The target is a bacterial DUF2442 domain-containing protein, possibly a single domain of it: MIISPKKVWFDEDSMWVGLNDARVIGVPLAWFPRLLNATVAERERFELSAFGIHWEHLDEDISVEGLLAGQGDLTRTPIKVA

The starting binder is an antibody Fv, numbered sequentially along each chain: VH: QVQLQQSGAELVRPGTSVKISCKASGYTFTNKAIGWVKQRPGHGLEWIGDIDPLNGRINYNEKFKGKATLTADTSSSTAYMQLSSLTSEDSAVYFCATGRRRMKYWGQGTTLTVSS VL: DIQMTQSSSSFSVSLGDRTTITCKASEDISSYVAWFQQKPGNAPRLLISGASTLQTGVPSRFSGSGSGKDYTLSITSLQTEDVATYYCQQTARLPLTFGGGTKLEIK

Structure prediction before any mutation:
């Protein structure tokens, strides 16, 4: 079964993703510089797919599988967050 | 309509440098990274690096550090790749393309021939 | 660097048949996979991103699947215009890397 995003919302420091299996995950916006530096309006202009979340105008694509594995921006190696 | 238009084919001698241009139109130039890809017959596709035109940040494939230099000019919506100290191994078709995780729009390719 | 291995370099398929092209990553890439079609003399064309997301204008006979390290591109009802070389690409981490390509020919 593909774990897919159902809804996305933001607070000051975090992006929150509700999944189709009822889990909710939160990740720091700092993991995604293009989101961190975006306006509220730009950040909220996303589209959902079976695999992830997409911002055409920010050139950002985030995999739910990647979020569950602790991955951030593609220039970073997956790391354990302290 | 998004278009990337590359400069024309180059025939150059070993040891020289060449600068390939990639002019973008049909979208806001600073919204997408511009990546560069090398293709030699029988060697497939190699990602050289990319540049973010908004802030000038560059990522190089380590294999091409010192060989390739990426720049962008936002006033002309044009990205450039300079290849230095050319050898026959640099003979290839070079492409520019938008994006990183979704490389959707590609230039037509620039053939570089390095010949004694 | 993440290595992308396409196990077949070429094969021949009959018109109308189903075919699959496989790609294996040297480490988990979390569905950050793109598939490209390239015909001689042309730039690569993006078919699929995120392992399974079909790009606008790409025929629905193309589909992608996989997870972890193992990914596939499927073509149902093969057409003459599908004769091309197909590349997978991982987009999980820099440097971006491509598979070696699979050339599809018609019998």
């Amino acid at each position: 079964m593909i774990i897919s995003p159902k809804k996305v919302w933001f607070d000051e420091d975090s992006m929150w993703v509700g999944l189709n299996d009822a889990r909710v995950i939160g990740v720091p916006l700092a993991w995604f510089p293009r989101l961190l530096n975006a306006t509220v309006a730009e950040r909220e202009r996303f589209e959902l797919s079976a695999f992830g979340i997409h911002w055409e105008h920010l050139d950002e694509d985030i995999s739910v599988e990647g979020l569950l594995a602790g991955q951030g921006d593609l220039t970073r190696t997956p790391i354990k967050v302290a | 309509q998004v278009q990337l238009q590359q400069s024309g084919a180059e025939l150059v001698r070993p040891g020289t440098s060449v600068k390939i241009s990639c002019k973008a139109s049909g979208y806001t130039f600073t919204n997408k990274a511009i990546g560069w890809v090398k293709q030699r017959p029988g060697h497939g596709l190699e990602w050289i690096g990319d540049i973010d035109p908004l802030n000038g940040r560059i990522n190089y494939n380590e294999k091409f550090k010192g060989k390739a230099t990426l720049t962008a000019d936002t006033s002309s919506s044009t990205a450039y790749m300079q290849l230095s100290s050319l050898t026959s191994e640099d003979s290839a078709v070079y492409f520019c393309a938008t994006g990183r995780r979704r490389m959707k729009y590609w230039g037509q390719g620039t053939t570089l021939t390095v010949s004694s | 660097d993440i290595q992308m291995t396409q196990s077949s370099s070429s094969f021949s398929v009959s018109l109308g048949d189903r075919t699959t092209i496989t790609c294996k990553a040297s480490e988990d890439i979390s569905s950050y996979v793109a598939w490209f079609q390239q015909k001689p003399g042309n730039a690569p064309r993006l078919l699929i991103s995120g392992a399974s997301t079909l790009q606008t204008g790409v025929p629905s006979r193309f589909s992608g699947s996989g997870s972890g390290k193992d990914y596939t591109l499927s073509i149902t009802s093969l057409q003459t215009e599908d004769v091309a070389t197909y590349y997978c690409q991982q987009t999980a981490r820099l440097p971006l890397t491509f598979g070696g390509g699979t050339k599809l020919e018609i019998k």

Every structure and binding outcome described here is computed rather than measured.

The first design carries light-chain G50K, and it seems from the prediction to bind far less strongly than the starting baseline. This CDR-L2 glycine only grazes target F51, and with lysine no reliable pose emerges. A long, charged side chain may not fit here, so glycine stays.

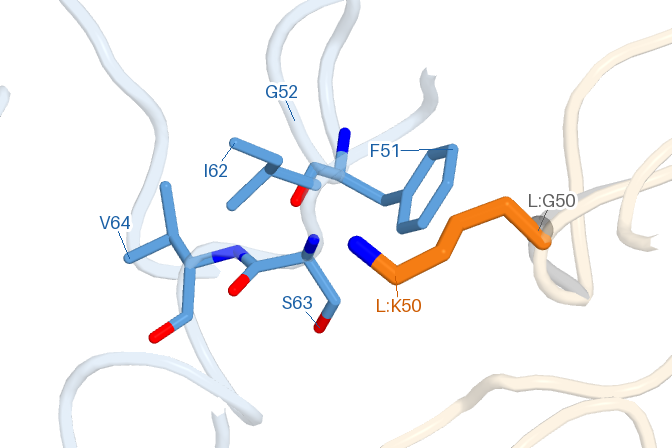
Light-chain G50K is laid onto the earlier pose near target F51, I62 and S63, with the old side chain gray, the new one orange and target residues blue. Each close-up shows one of several predicted models, with close polar atoms joined by dashes; a bond that most other predictions lack is treated as absent in the text.

If light-chain L94Y is engineered into the binder, the target is predicted to find it a tighter partner. Leucine and tyrosine at this CDR-L3 position both rest against target loop residues L74 and T75. The partners are the same, but the broad ring plausibly covers them better. L94Y enters the baseline.

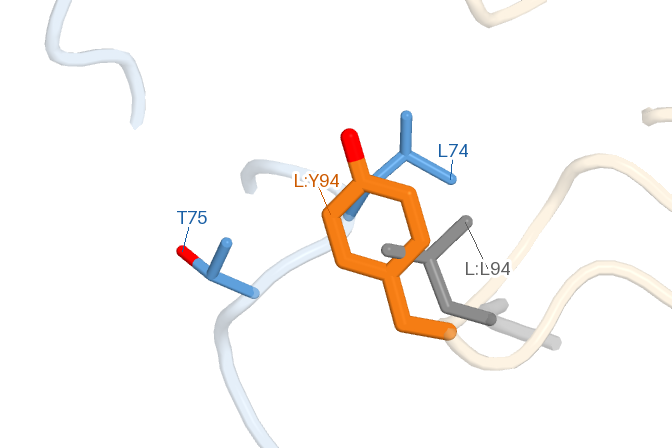
Light-chain L94Y is shown with target L74 and T75.

Carrying light-chain S31N/G50P, the binder is about unchanged in predicted binding. Asparagine keeps serine's hydrogen bond to target E65 but gives up its contact with F51, while proline settles against target H54 and D61. Heavy-chain R100 leaves target L74 for a salt bridge and hydrogen bond with D59. Gains and losses may cancel, and neither substitution is kept.

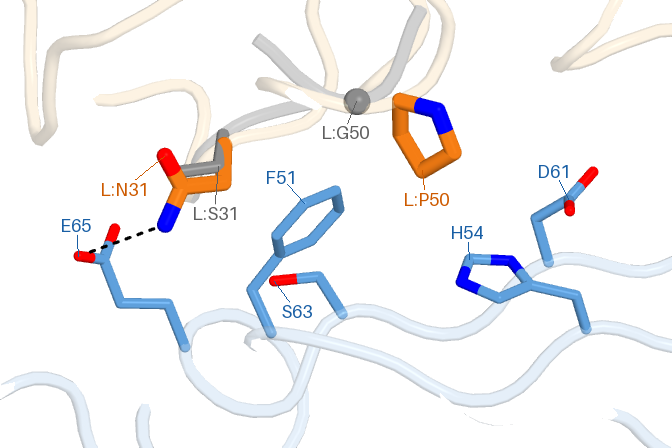
Light-chain S31N/G50P is shown with target F51, H54, D61, S63 and E65.

The light-chain R93K variant appears, in the model, to bind far less strongly than the baseline. This CDR-L3 arginine lightly brushes target Q71, L74 and P78, whereas lysine brushes only L74. Heavy-chain N31 also loses its backbone hydrogen bond to target R34. These modest changes do not readily explain so large a drop. Arginine stays.

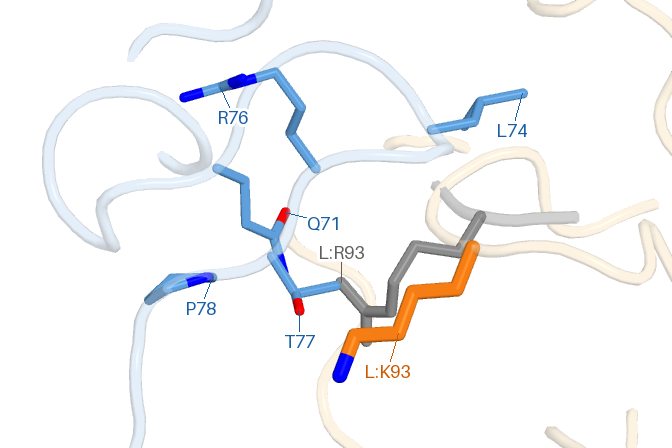
Light-chain R93K is shown with target Q71, L74, R76, T77 and P78.

With light-chain S30L/S31T in CDR-L1, the target is expected to find the binder a much tighter partner. Leucine keeps the backbone hydrogen bond to target S63, trades a hydrogen bond to Q71 for packing, and extends its contact along the helix from E65 to G66 and A69. Threonine still touches target F51, packs against E65, and moves its hydrogen bond from E65 to S63. Light-chain A51 and S52 also close in on F51.

Small helix residues leave a shallow surface that a branched hydrocarbon can cover, so better burial is a likely explanation. Neither substitution can take the credit alone, and both join the baseline.

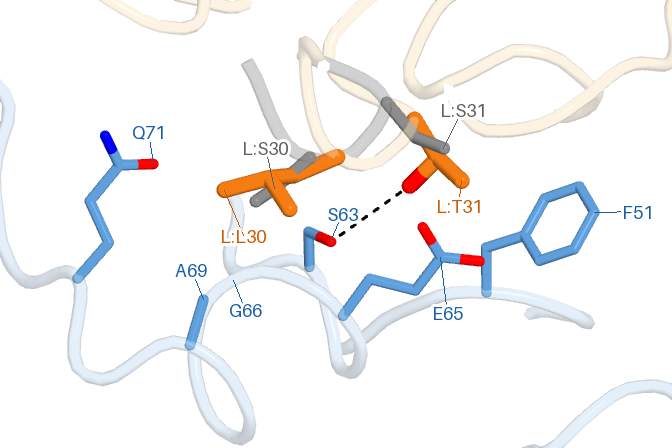
Light-chain S30L/S31T is shown with target F51, S63, E65, G66, A69 and Q71.

Carrying light-chain Y94D, the binder is greatly impaired in modelled binding. Tyrosine lies against target L74 and T75, but aspartate makes no lasting contact. A short, charged group that prefers water is presumably a poor cover for leucine. Tyrosine stays.

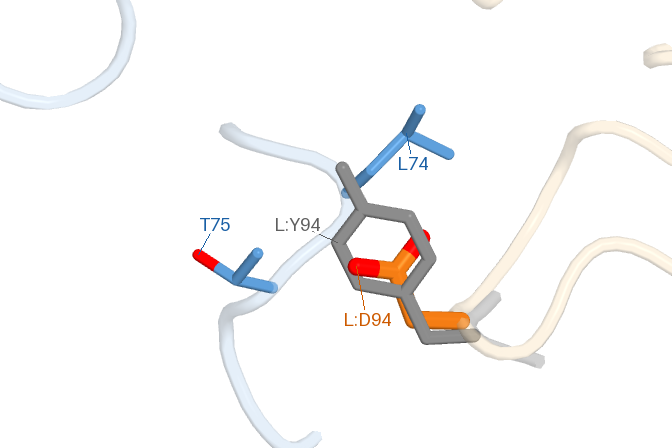
Light-chain Y94D is shown with target L74 and T75.

The next design combines heavy-chain N31K with light-chain Y94R, and is computed to bind far less strongly than the baseline. In CDR-H1, lysine retains the backbone hydrogen bond to target R34 and adds a salt bridge to E42. Arginine at light-chain 94 touches target T75 but loses L74. The aspartate result makes that loss a suspect, although the two substitutions cannot be separated. Both are dropped.

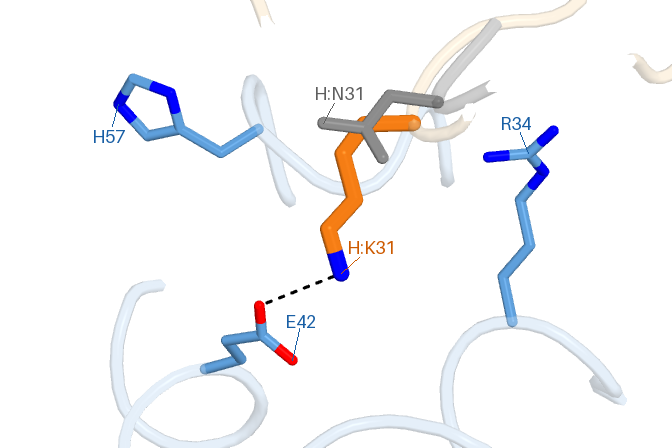
Heavy-chain N31K is shown with target R34, E42 and H57.

If light-chain Y32M/T53V is introduced, the target is predicted to find a much looser partner. The CDR-L1 tyrosine packs against target strand residues I62 and S63 and hydrogen-bonds to the S63 backbone; methionine keeps only the S63 packing. Valine presses on target H54, which threonine merely grazes. Light-chain L30 also loses target A69, and T31 its packing against E65. CDR-L1 may be less well seated, and the pair is set aside.

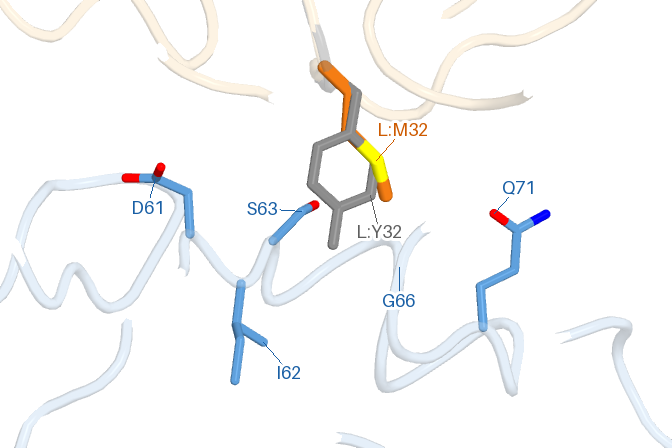
Light-chain Y32M is shown with target D61, I62, S63, G66 and Q71.

Carrying light-chain Y32F alone, the binder is severely impaired in predicted binding. Phenylalanine preserves the packing against target I62 and S63, but without a hydroxyl it loses the hydrogen bond to the S63 backbone. Methionine also lacks this bond, suggesting that the hydroxyl is an important anchor. Tyrosine remains.

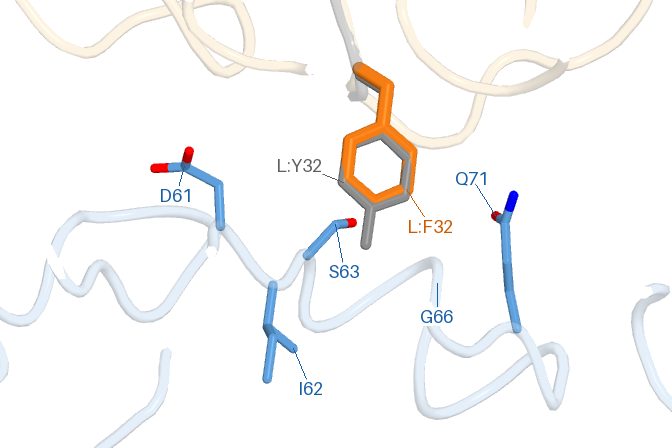
Light-chain Y32F is shown with target D61, I62, S63, G66 and Q71.

It seems from the model that the light-chain T53N variant binds about as strongly as the baseline. Asparagine in CDR-L2 firms up threonine's glancing contacts with target S49 and H54, and heavy-chain K104 comes to touch target E56. These contacts apparently add little, and the baseline stands.

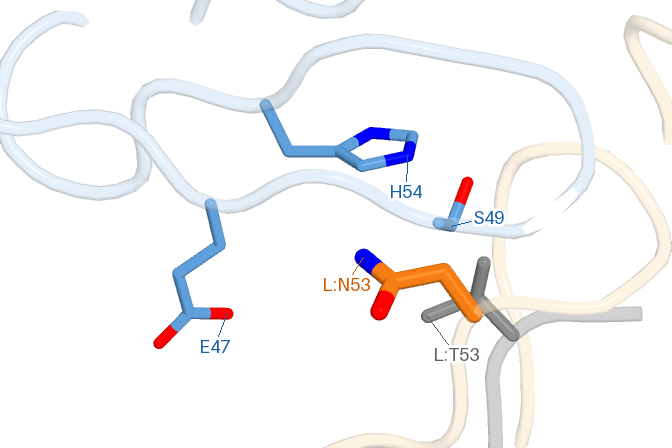
Light-chain T53N is shown with target E47, S49 and H54.

If heavy-chain G99R is built into CDR-H3, the target is expected to find a far looser partner. Glycine just skims target D59. Arginine hydrogen-bonds to the backbone of target T75 but brings its positive charge near R34, and the pose shifts. Heavy-chain N31 loses its bond to target R34, and K32 its bond to E56, despite gaining a salt bridge to D59. Bulk and repulsion may both contribute, so glycine stays.

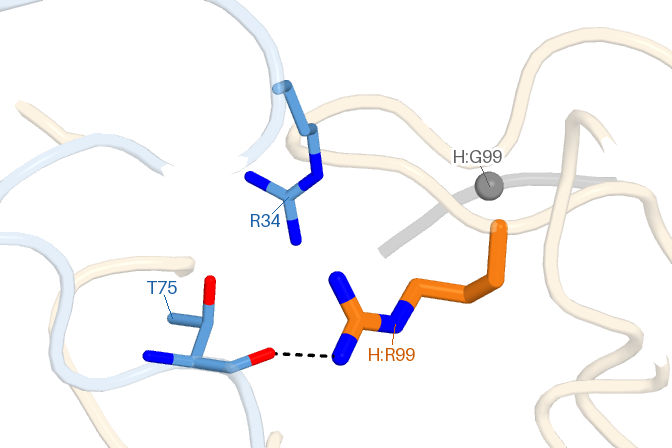
Heavy-chain G99R is shown with target R34 and T75, with the old binder laid onto the new pose.

Carrying heavy-chain R100H, the binder is heavily impaired in computed binding. This CDR-H3 arginine lies against target L74, whereas histidine instead makes a backbone hydrogen bond to D59. Heavy-chain R102 also loses packing against target D61, and light-chain L96 against L74. Arginine's reach and charge probably suit this acidic neighborhood better, and it is retained.

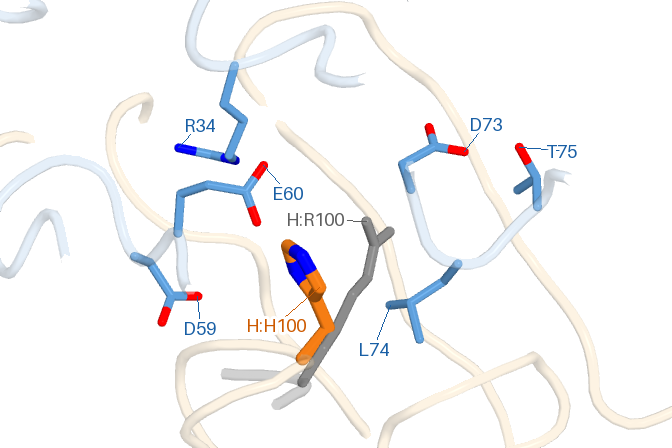
Heavy-chain R100H is shown with target R34, D59, E60, D73, L74 and T75.

The heavy-chain N31Y variant is predicted to bind about as strongly as the baseline. Tyrosine adds a hydrogen bond to target E42 and, like asparagine and lysine, bonds to R34 through its backbone. That shared contact may explain why the side chain matters little here. Asparagine stays.

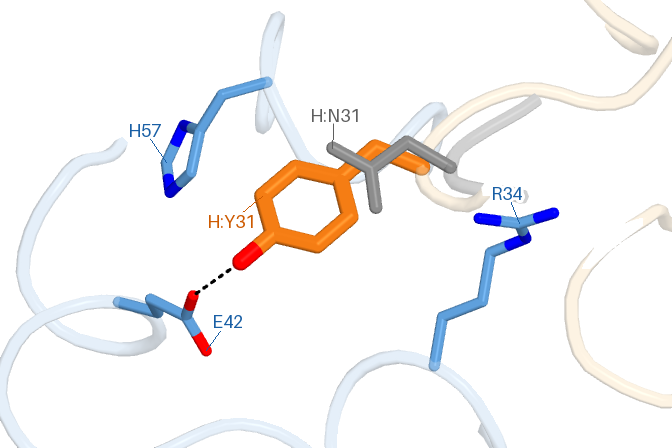
Heavy-chain N31Y is shown with target R34, E42 and H57.

With heavy-chain D52P/R100M, the target is modelled to find a much looser partner. In the baseline, D52 in CDR-H2 forms a salt bridge with target R34, and R100 contacts L74. The variant has no dependable pose, so its contacts cannot be read. Losing either charge, or constraining the backbone with proline, could be responsible. Neither substitution is kept.

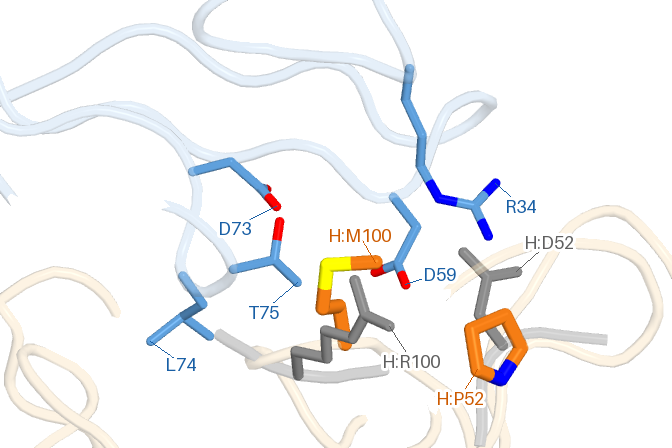
Heavy-chain D52P/R100M is laid onto the earlier pose near target R34, D59, D73, L74 and T75.

Carrying light-chain Y94M, the binder is impaired in predicted binding, though less than with aspartate. Methionine holds on to target L74 but loses T75. Across the variants at this position, the inference is that an uncharged side chain helps and a broad ring serves best. Tyrosine is retained.

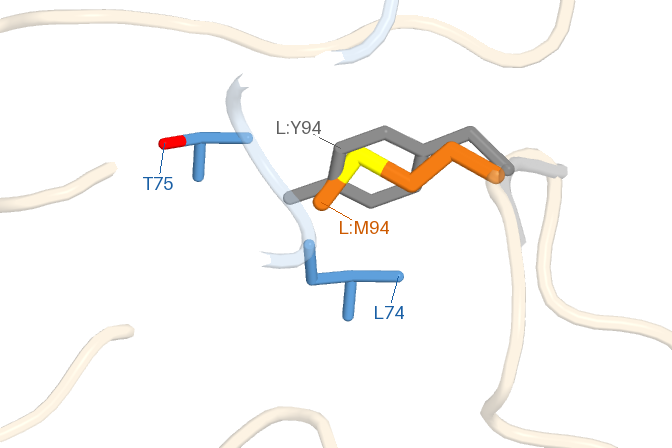
Light-chain Y94M is shown with target L74 and T75.

It seems from the prediction that the heavy-chain A33R variant binds more strongly than the baseline. This CDR-H1 alanine hardly reaches target R34 and D59. Arginine forms a salt bridge and hydrogen bonds with D59, while heavy-chain L54 gains contact with R34. There are costs: the new charge lies near target R34, heavy-chain R101 loses its bond to G72, and light-chain Y94 and L96 lose T75 and L74, respectively. Unlike arginine at heavy-chain 99, this one pairs with an acid, which plausibly outweighs those costs. A33R is kept.

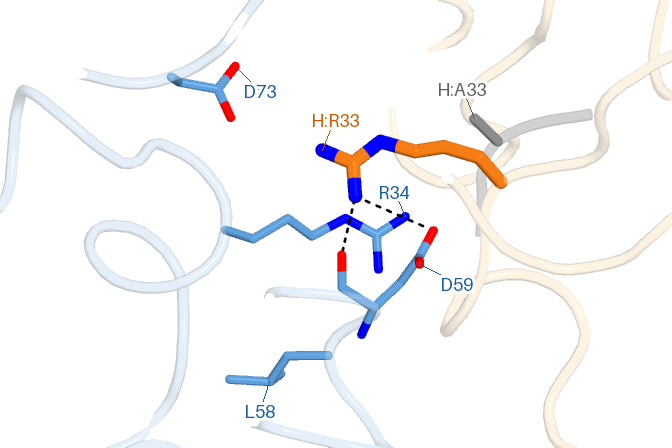
Heavy-chain A33R is shown with target R34, L58, D59 and D73.

The best design overall combines heavy-chain A33R with light-chain S30L/S31T/L94Y. It has a confidently modelled interface and is predicted to bind far more strongly than the starting antibody.

Its sequence is: VH: QVQLQQSGAELVRPGTSVKISCKASGYTFTNKRIGWVKQRPGHGLEWIGDIDPLNGRINYNEKFKGKATLTADTSSSTAYMQLSSLTSEDSAVYFCATGRRRMKYWGQGTTLTVSS VL: DIQMTQSSSSFSVSLGDRTTITCKASEDILTYVAWFQQKPGNAPRLLISGASTLQTGVPSRFSGSGSGKDYTLSITSLQTEDVATYYCQQTARYPLTFGGGTKLEIK

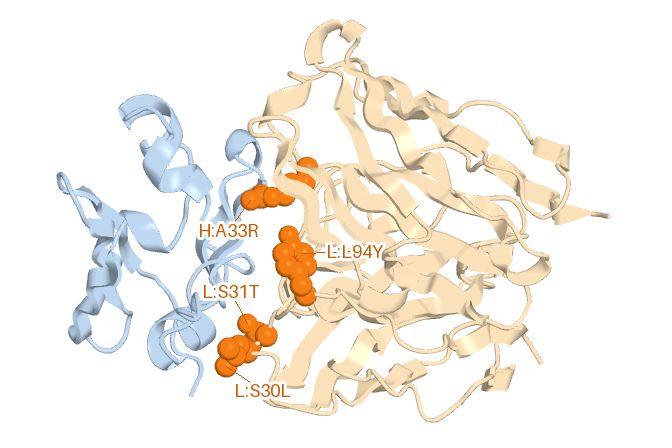
The final complex shows the target in pale blue and the binder in pale orange, with side chains that differ from the start as orange spheres.

The predictions favor a heavy chain that meets the target's acids with arginines: R33 at D59, R100 at E60 and D73, and R102 at E56 and D61. Target R34 is met by heavy-chain D52 and the backbone of positions 30 and 31.

On the light chain, they favor close packing with well-placed hydroxyls. L30 covers the target helix at E65, G66 and A69, with T31 beside it against F51 and S63. Position 32 calls for tyrosine to bond to the target S63 backbone, and position 94 for an uncharged, preferably aromatic side chain against L74.

The predictions argue against long, basic replacements for the glycines at light-chain 50 and heavy-chain 99, a charge at light-chain 94, and loss of the light-chain Y32 hydroxyl. They also favor leaving light-chain R93 and heavy-chain R100 in place. Extra contacts from heavy-chain 31 or light-chain 53 bring no clear predicted gain.